The target was the bacterial alginate biosynthesis protein AlgA, or possibly a single domain of it.

Target sequence: MDQNIEHKIYTRPWGTYQTLKISKTCQVKWIEVNPQSKLSLQKHKKRSEHWVIVKGHPLIIVDKMKKKFSENEHVFIPKEGVHRIENDTDQKVIIVEVQIGSYLGEDDIIRLEDVYGRS

The binder was a 92-residue miniprotein, starting from this sequence: GEAEKLAERLEKELEKFLPKGMEVDVEPEEEFDEERGREIVEIKVYASYKGRELVAILETPKEKLVEFAREWLENDGAKAKELVELMAEVLQ

A model of the two together, with the target as the first chain:
């Protein structure tokens, strides 16, 4: 089964994520992004995502949109939408992410990374 | 190995859809996902186009590799075509 374990905190160089609730068609995550950090650009085909900004001022990309968001705002990421969250501030960013779709496995994700920027 | 054969087949499929001047190289990596306690395969698609480079990373549990291969190669390579189009758009 290609699913996250509920309540387990997964650590990454950019921060952490924790699944709060998961079912066949919905997953709710608490995601913390460290200061001066960003995630890879991602695309997924079988799910959409809704992000609510709980803390901080992230820079968010969804397809052609790139803008800063504030606390209590929300963002919709459609299926096939290319997206990223960046924290270029000195404060932690926290979002709640609600994934909805027919398949929520990690193998539906395509990550895009800059070859030159990695060492 | 099965991952290497998949990577070679995927590379050939992607090559069918490349615009002029774009190149791809597909490399498999088998890894152990310690947090989930299982083996995974990462398929890294390195692309260069118009003087820029990126890598697209695809992931699947090792036990689902055959299913993954079928999905990526079926329907006249529709997923491969979509990936090429995505990478080209990001690189231009």
């Amino acid at each position: 089964m290609d699913q996250n374990i509920e309540h387990k905190i997964y650590t990454r160089p950019w921060g952490t994520y924790q699944t709060l609730k998961i079912s066949k068609t919905c997953q709710v995550k608490w995601i913390e992004v460290n200061p001066q950090s960003k995630l890879s650009l991602q695309k997924h085909k079988k799910r959409s995502e809704h992000w609510v900004i709980v803390k901080g001022h992230p820079l968010i990309i969804v397809d052609k949109m790139k803008k800063k968001f504030s606390e209590n705002e929300h963002v919709f990421i459609p299926k096939e939408g290319v997206h990223r969250i960046e924290n270029d501030t000195d404060q932690k960013v926290i979002i709640v992410e609600v994934q909805i779709g027919s398949y929520l496995g990690e193998d539906d994700i395509i990550r895009l990374e800059d070859v030159y920027g990695r060492s | 190995g099965e991952a290497e054969k998949l990577a070679e087949r995927l590379e050939k499929e992607l090559e069918k859809f490349l615009p002029k001047g774009m190149e791809v190289d597909v490399e498999p990596e088998e890894e152990f996902d310690e947090e989930r306690g299982r083996e995974i395969v990462e398929i890294k698609v390195y692309a260069s186009y118009k003087g820029r480079e990126l890598v697209a990373i695809l992931e699947t549990p090792k036990e689902k590799l055959v299913e993954f291969a079928r999905e990526w190669l079926e329907n006249d390579g529709a997923k491969a075509k979509e990936l090429v189009e995505l990478m080209a758009e990001v690189l231009q």

The site centred on a target strand running from Ile110 to Glu113, which paired with the binder's third strand. Around it lay a short acidic helix, a patch including Lys43, Lys45 and Lys46, and the target's N-terminal segment. All structures and binding changes described here were computed, and none was checked by experiment.

## Variant 1: position 46

Serine in place of Tyr46, on the binder's second strand, was predicted to impair binding. The tyrosine had only grazed target Val115, and serine made no lasting contact. Binder Val55 also lost its packing on target Glu113, although binder Leu54 gained some on target Leu112. The ring may have supported the neighbouring strand.

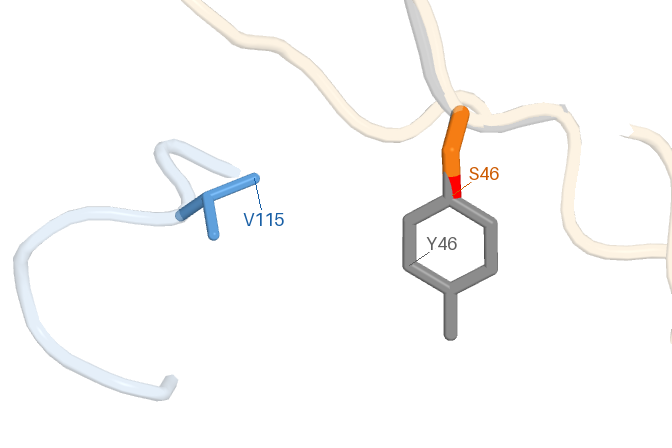
Serine in place of Tyr46 near target Val115, with the old side chain gray, the new one orange and target residues blue. In every panel, a dashed line is a polar contact in that particular model; the discussion ignores those that don't recur across predictions.

## Variant 2: positions 38, 57 and 82

With glutamine in place of Arg38, phenylalanine in place of Ile57 and leucine in place of Glu82, the modelled interaction got far weaker. The binder could no longer be placed reliably, leaving no new contacts to read. Originally, Arg38 had formed a salt bridge with target Asp2, Ile57 had paired with the backbone of target Arg111, and Glu82 had bridged to target Lys45. Which substitution did the damage was unclear.

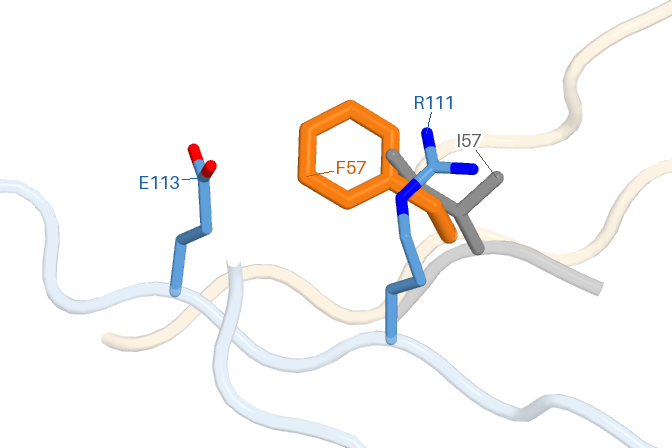
Phenylalanine in place of Ile57, with target Arg111 and Glu113.

## Variant 3: positions 38 and 42

Lysine in place of Arg38 and valine in place of Glu42, both on the second strand, were predicted to be harmless. Lysine kept the charge but lost the bridge to target Asp2 and a hydrogen bond to the backbone of target Met1, so these looked dispensable. Neither residue at 42 engaged the target consistently.

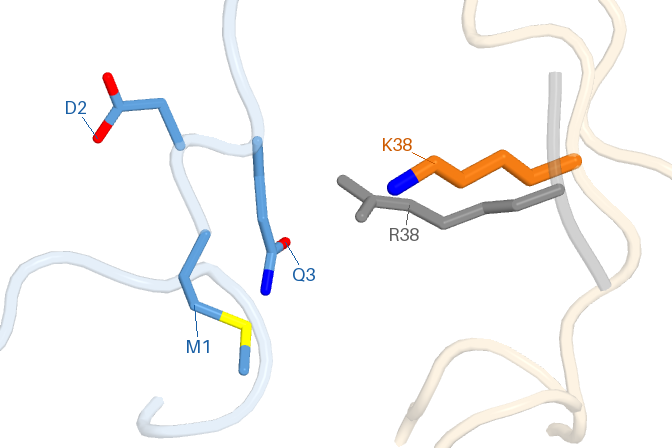
Lysine in place of Arg38, with target Met1, Asp2 and Gln3.

## Variant 4: positions 59 and 82

Arginine in place of Glu59, combined with isoleucine in place of Glu82, was predicted to bind far worse. No dependable arrangement of the complex emerged. Glu59, on the pairing strand, had lain close to target Glu106, Asp107 and Arg111. Reversing its charge might have repelled that arginine, while isoleucine in the third helix could not bridge to target Lys45.

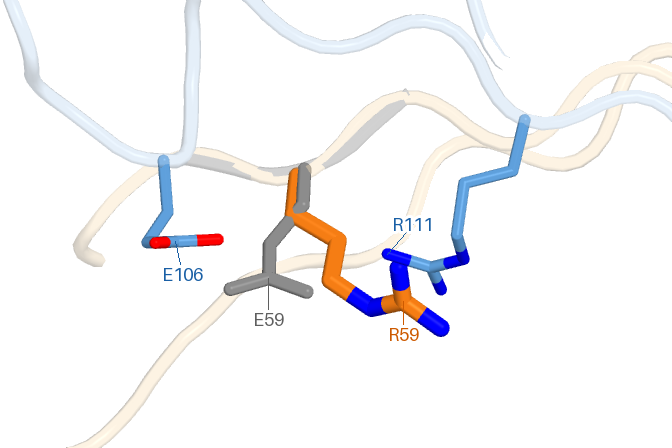
Arginine in place of Glu59, overlaid on the earlier design's pose, with target Glu106 and Arg111.

## Variant 5: position 38

On its own, glutamine in place of Arg38 left predicted binding about the same. It merely brushed target Met1 and gave up both the hydrogen bond and the Asp2 bridge. Positive charge was apparently unnecessary here, which shifted suspicion in variant 2 towards positions 57 and 82.

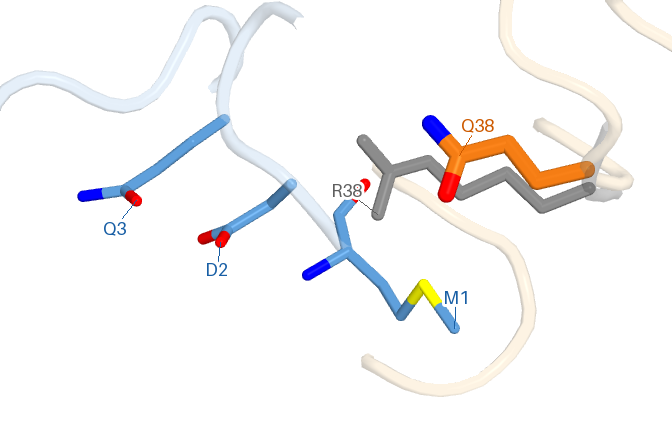
Glutamine in place of Arg38, with target Met1, Asp2 and Gln3.

## Variant 6: positions 35 and 56

Tyrosine in place of Glu35 and asparagine in place of Ala56 were together predicted to be very harmful. The binder's position became uncertain. From its loop, Glu35 had made a backbone hydrogen bond to target Lys8, rested on Tyr10 and bridged to Arg12, a charge pairing unavailable to tyrosine. Ala56 had lightly touched target residues 110 to 112, where a larger, polar group might have crowded the paired strands.

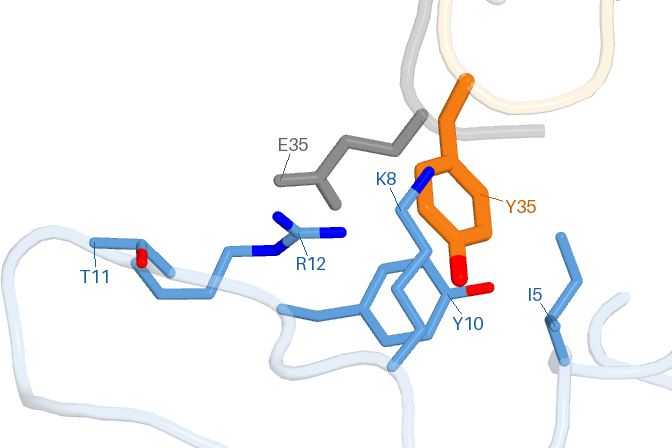
Tyrosine in place of Glu35, overlaid on the earlier design's pose, with target Lys8, Tyr10 and Arg12.

## Variant 7: positions 55 and 82

The modelled interaction got weaker with serine in place of Val55 and glycine in place of Glu82. Serine preserved the backbone pairing with target Glu113 but lost valine's packing on Glu113 and Val115. Glycine dropped the bridge to target Lys45. Valine also suits strands better than serine does, and glycine tends to destabilize helices, so either could have contributed.

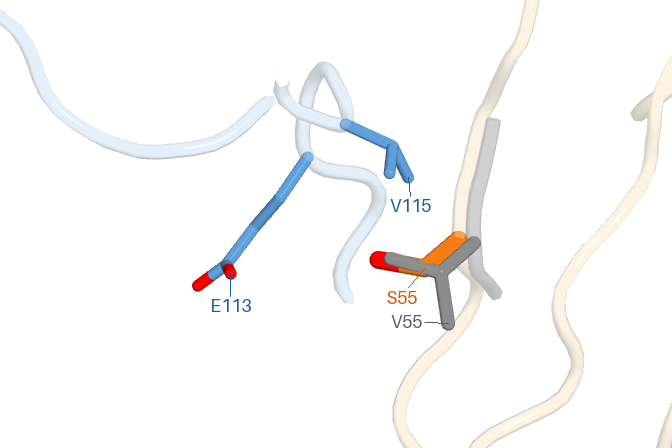
Serine in place of Val55, with target Glu113 and Val115.

## Variant 8: positions 36, 57 and 86

Lysine in place of Arg36, arginine in place of Ile57 and phenylalanine in place of Leu86 made little difference to predicted binding. In the loop, lysine kept a hydrogen bond to target Asn4 but lost Tyr10 and Tyr17. Arg57 retained the strand pairing and added a salt bridge to target Glu113. Phe86, on the third helix, reached target Val82 and Ile110 as well as Lys43 and Leu112. Gains and losses may have cancelled, and the starting design remained the current lead.

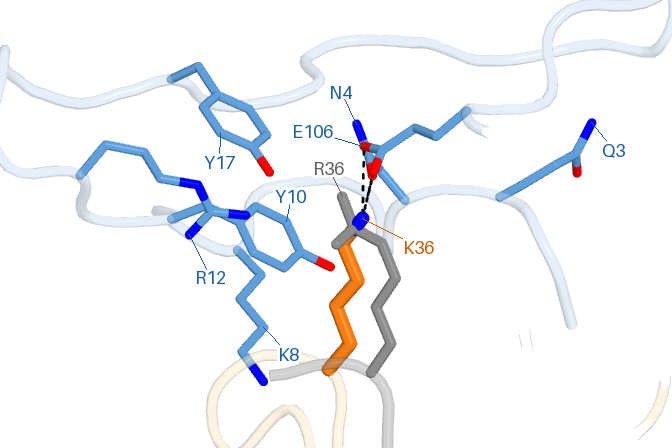
Lysine in place of Arg36, with target residues including Asn4, Tyr10 and Tyr17.

## Variant 9: position 79

Arginine in place of Lys79, on the third helix, was predicted to improve binding, and this variant became the current lead. Neither side chain held a steady target contact, so the cause was not evident. Elsewhere, binder Glu71 gained a bridge to target Lys46 and binder Leu86 reached target Val82. Binder Glu82 and Leu83 lost target Lys45 and Ile110, respectively, suggesting that the helices had resettled.

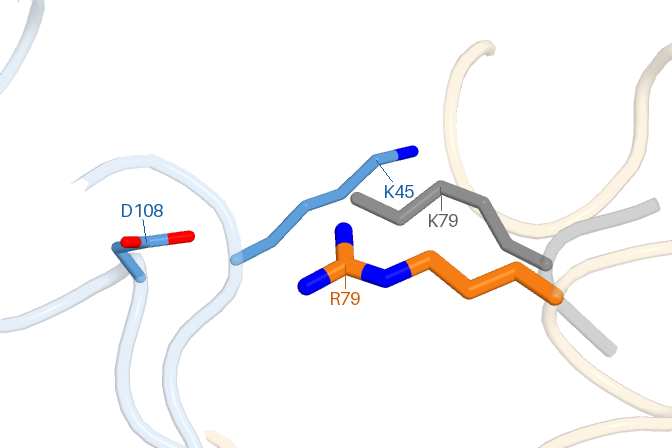
Arginine in place of Lys79, with target Lys45 and Asp108.

## Variant 10: position 64

Arginine in place of Lys64, on the second helix, was predicted to be harmless and was not retained. Like lysine, it hydrogen-bonded to target Tyr103 and bridged to Asp107, though it missed Asp2. Binder Thr60 and Phe68 gained contacts with Asp107, while binder Glu59 lost the bridge to target Arg111 that it made in the current lead. Either basic residue seemed to suit this acidic spot.

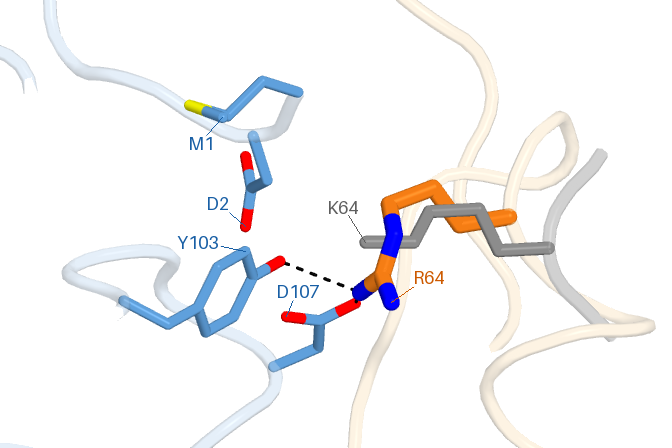
Arginine in place of Lys64, with target Met1, Asp2, Tyr103 and Asp107.

## Variant 11: positions 64 and 71

A variant with valine in place of Lys64 and aspartate in place of Glu71 was predicted to bind worse. Valine hardly reached target Asp107 and could not reproduce lysine's polar interactions. Aspartate, one carbon shorter than glutamate, lost target Lys46. Both sites on the second helix probably benefited from long, charged side chains, though their contributions were not separated.

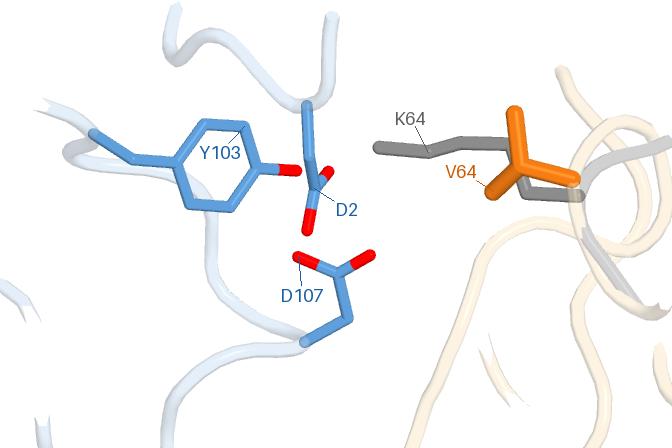
Valine in place of Lys64, with target Asp2, Tyr103 and Asp107.

## Variant 12: position 58

Predicted binding was essentially unchanged by methionine in place of Leu58, so the current lead stood. Both residues rested against target Ile110 from the pairing strand, as expected of similarly sized hydrophobic side chains.

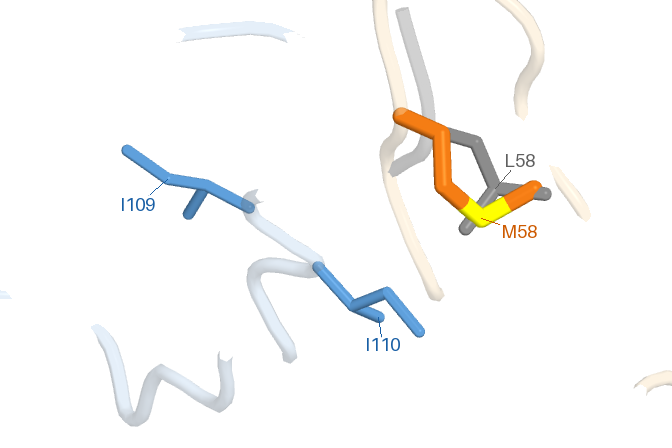
Methionine in place of Leu58, with target Ile109 and Ile110.

## Variant 13: positions 38, 59 and 64

With tyrosine in place of Arg38, glutamine in place of Glu59 and arginine in place of Lys64, the modelled interaction got much stronger. All three entered the current lead. Tyrosine exchanged the bridge to target Asp2 for packing on Met1 and Gln3. Glutamine gave up the bridge to target Arg111 but removed a negative charge near Asp107, which Arg64 held along with Tyr103. Binder Thr60 also engaged Asp107, and binder Arg36 bonded to the backbone of target Gln3. Since Arg64 alone had been neutral, the gain presumably needed one or both of its companions.

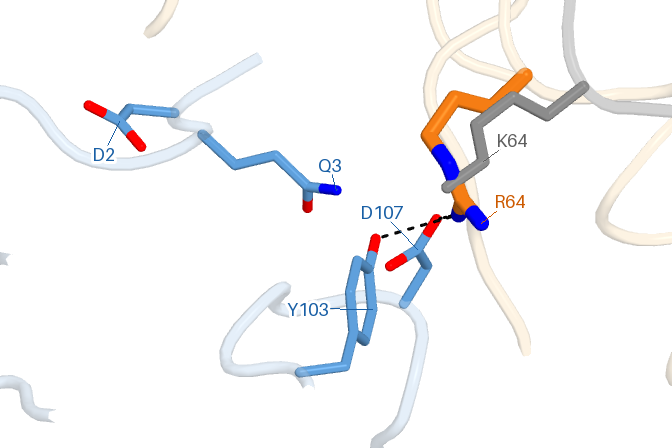
Arginine in place of Lys64, with target Asp2, Gln3, Tyr103 and Asp107.

## Variant 14: position 87

Arginine in place of Met87, on the third helix, was predicted to be harmful. Both residues only skimmed target Leu112, and the binder even gained contacts elsewhere, so the contacts did not explain the loss. A charge may have been poorly accommodated beside that hydrophobic residue.

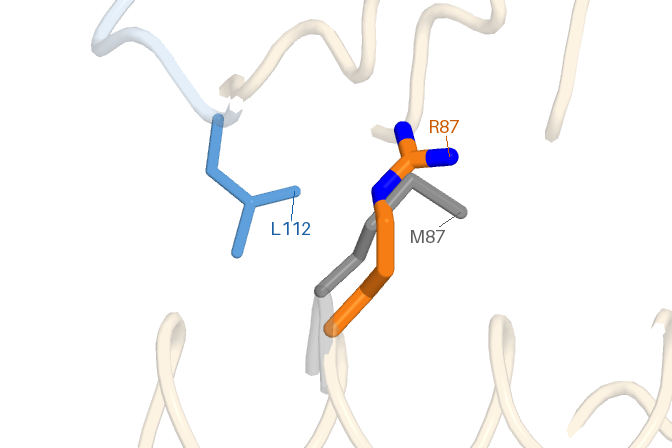
Arginine in place of Met87, with target Leu112.

## Variant 15: position 63

Phenylalanine in place of Glu63, on the second helix, was predicted to be neutral and was set aside. Either side chain lay against target Met1, but binder Pro61 lost its contact there, so the ring may simply have redistributed the packing. New polar links from binder Gln59 to target Arg111 and binder Glu82 to target Lys45 brought no net benefit.

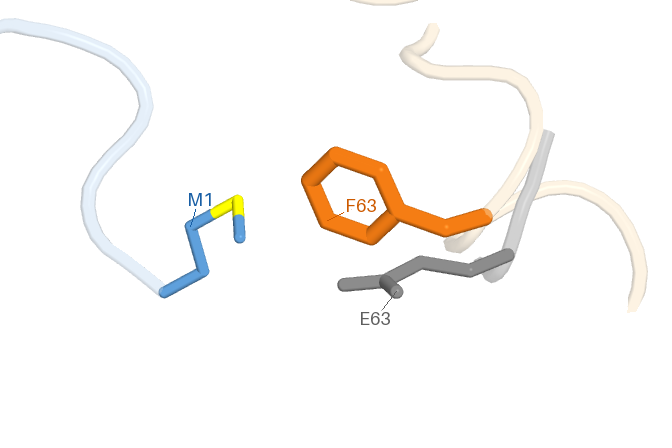
Phenylalanine in place of Glu63, with target Met1.

## Variant 16: positions 57 and 82

Glutamate in place of Ile57, together with tyrosine in place of Glu82, was predicted to impair binding severely. Glu57 kept the backbone pairing with target Arg111 but lost the packing on Glu113, whose negative charge might have repelled it. Tyr82 lay on target Lys43 and removed an acid near target Glu80. That looked benign, but every variant altering binder residue 82 had fared poorly, always in combination, so it could not be cleared.

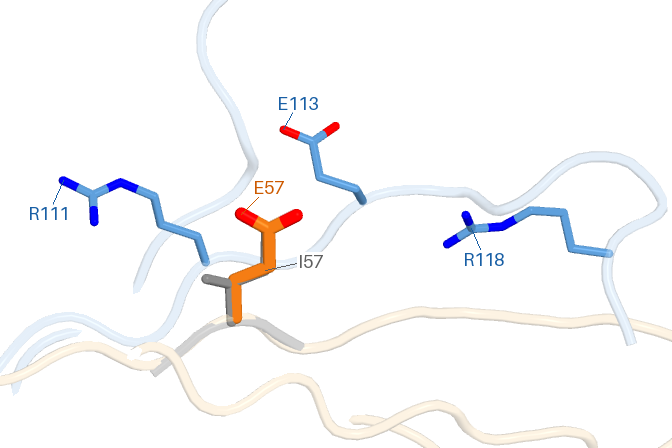
Glutamate in place of Ile57, with target Arg111, Glu113 and Arg118.

## Variant 17: positions 58 and 66

Methionine in place of Leu58 and proline in place of Val66 were predicted to be helpful, and both joined the current lead. Methionine covered target Ile110 as leucine had, and binder Leu54 gained packing on target Leu112. Position 66, in the second helix, had no persistent target contact before or after. Methionine alone had been neutral in an earlier background, so proline may have helped by adjusting the binder's shape, although it was never tried separately.

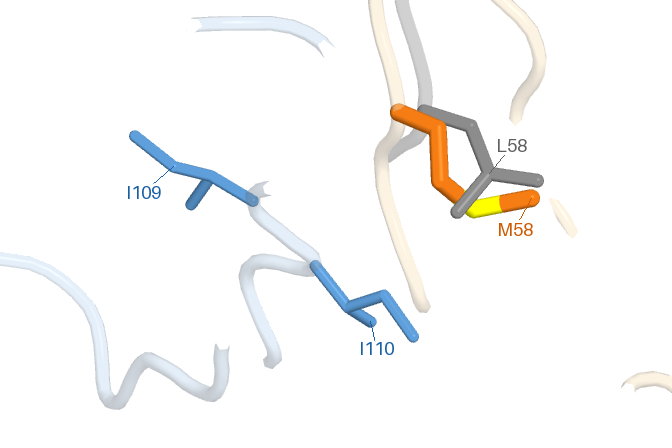
Methionine in place of Leu58, with target Ile109 and Ile110.

## Variant 18: position 38

The modelled interaction weakened with leucine in place of Tyr38. Tyrosine had lain against target Met1, whereas leucine found no stable partner. Hydrophobicity alone seemed insufficient, and the ring's reach and flat face probably mattered.

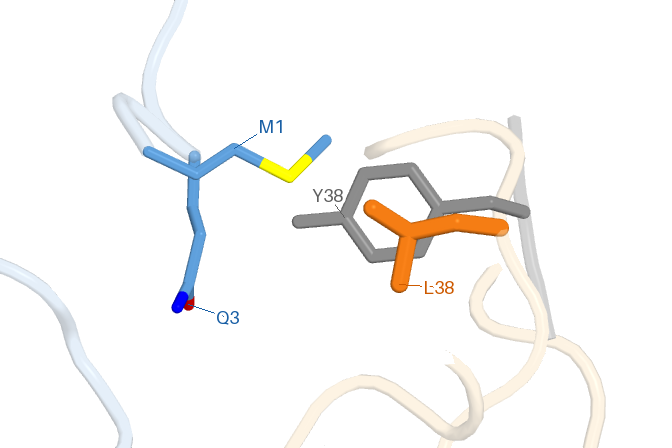
Leucine in place of Tyr38, with target Met1 and Gln3.

## Variant 19: positions 35 and 58

Tyrosine in place of Glu35, with glutamate in place of Met58, was predicted to bind much worse. Tyr35 stayed against target Lys8 and Tyr10 but lost the Arg12 bridge and a hydrogen bond to the backbone of Thr11. Glu58 still touched target Ile110, putting a charge against a hydrophobic surface. Binder Tyr38 also shifted from target Met1 to Asp2. Either substitution could have been costly.

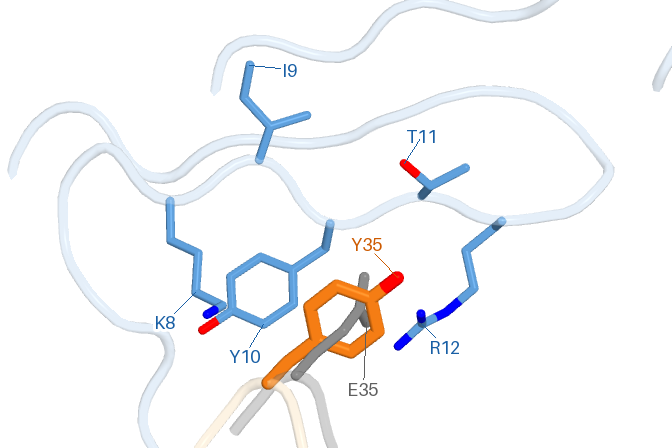
Tyrosine in place of Glu35, with target Lys8, Tyr10, Thr11 and Arg12.

## The resulting design

Variant 17 was the best overall, carrying Tyr38, Met58, Gln59, Arg64, Pro66 and Arg79. It had a confidently modelled interface and was predicted to bind far better than the starting design.

Final sequence: GEAEKLAERLEKELEKFLPKGMEVDVEPEEEFDEERGYEIVEIKVYASYKGRELVAIMQTPKERLPEFAREWLENDGARAKELVELMAEVLQ

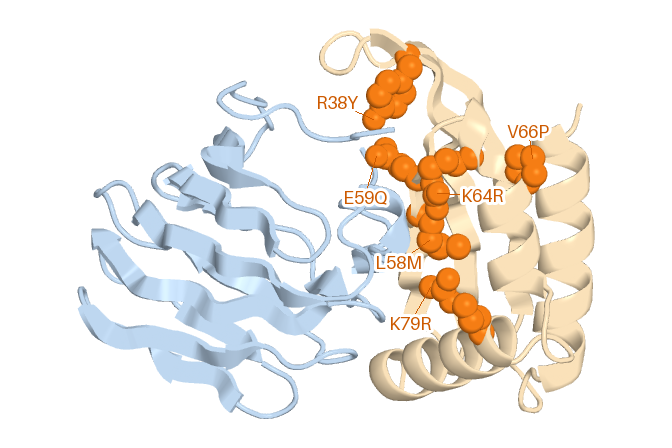
The final complex, with the target pale blue, the binder pale orange and side chains that differ from the start as orange spheres.

The predictions favored a binder strand pairing through residues 55 and 57 with target Glu113 and Arg111. Hydrophobic side chains at binder positions 54, 58, 72, 83 and 86 covered target Ile110 and Leu112, with leucine or methionine serving at 58. Around this core, the favored binder residues were Glu35 for target Arg12, lysine or arginine at 64 for target Tyr103 and Asp107, and Glu71 for target Lys46. Tyrosine at 38 suited target Met1 better than leucine did. Arg79 was preferred for unclear reasons, while Gln59 and Pro66 had support only in combination.

On the binder, single substitutions argued against serine at 46 and arginine at 87. Combined substitutions cautioned, less decisively, against acids at 57 or 58, arginine at 59, tyrosine at 35, serine at 55, asparagine at 56, phenylalanine at 57, shorter side chains at 64 and 71, and replacing Glu82.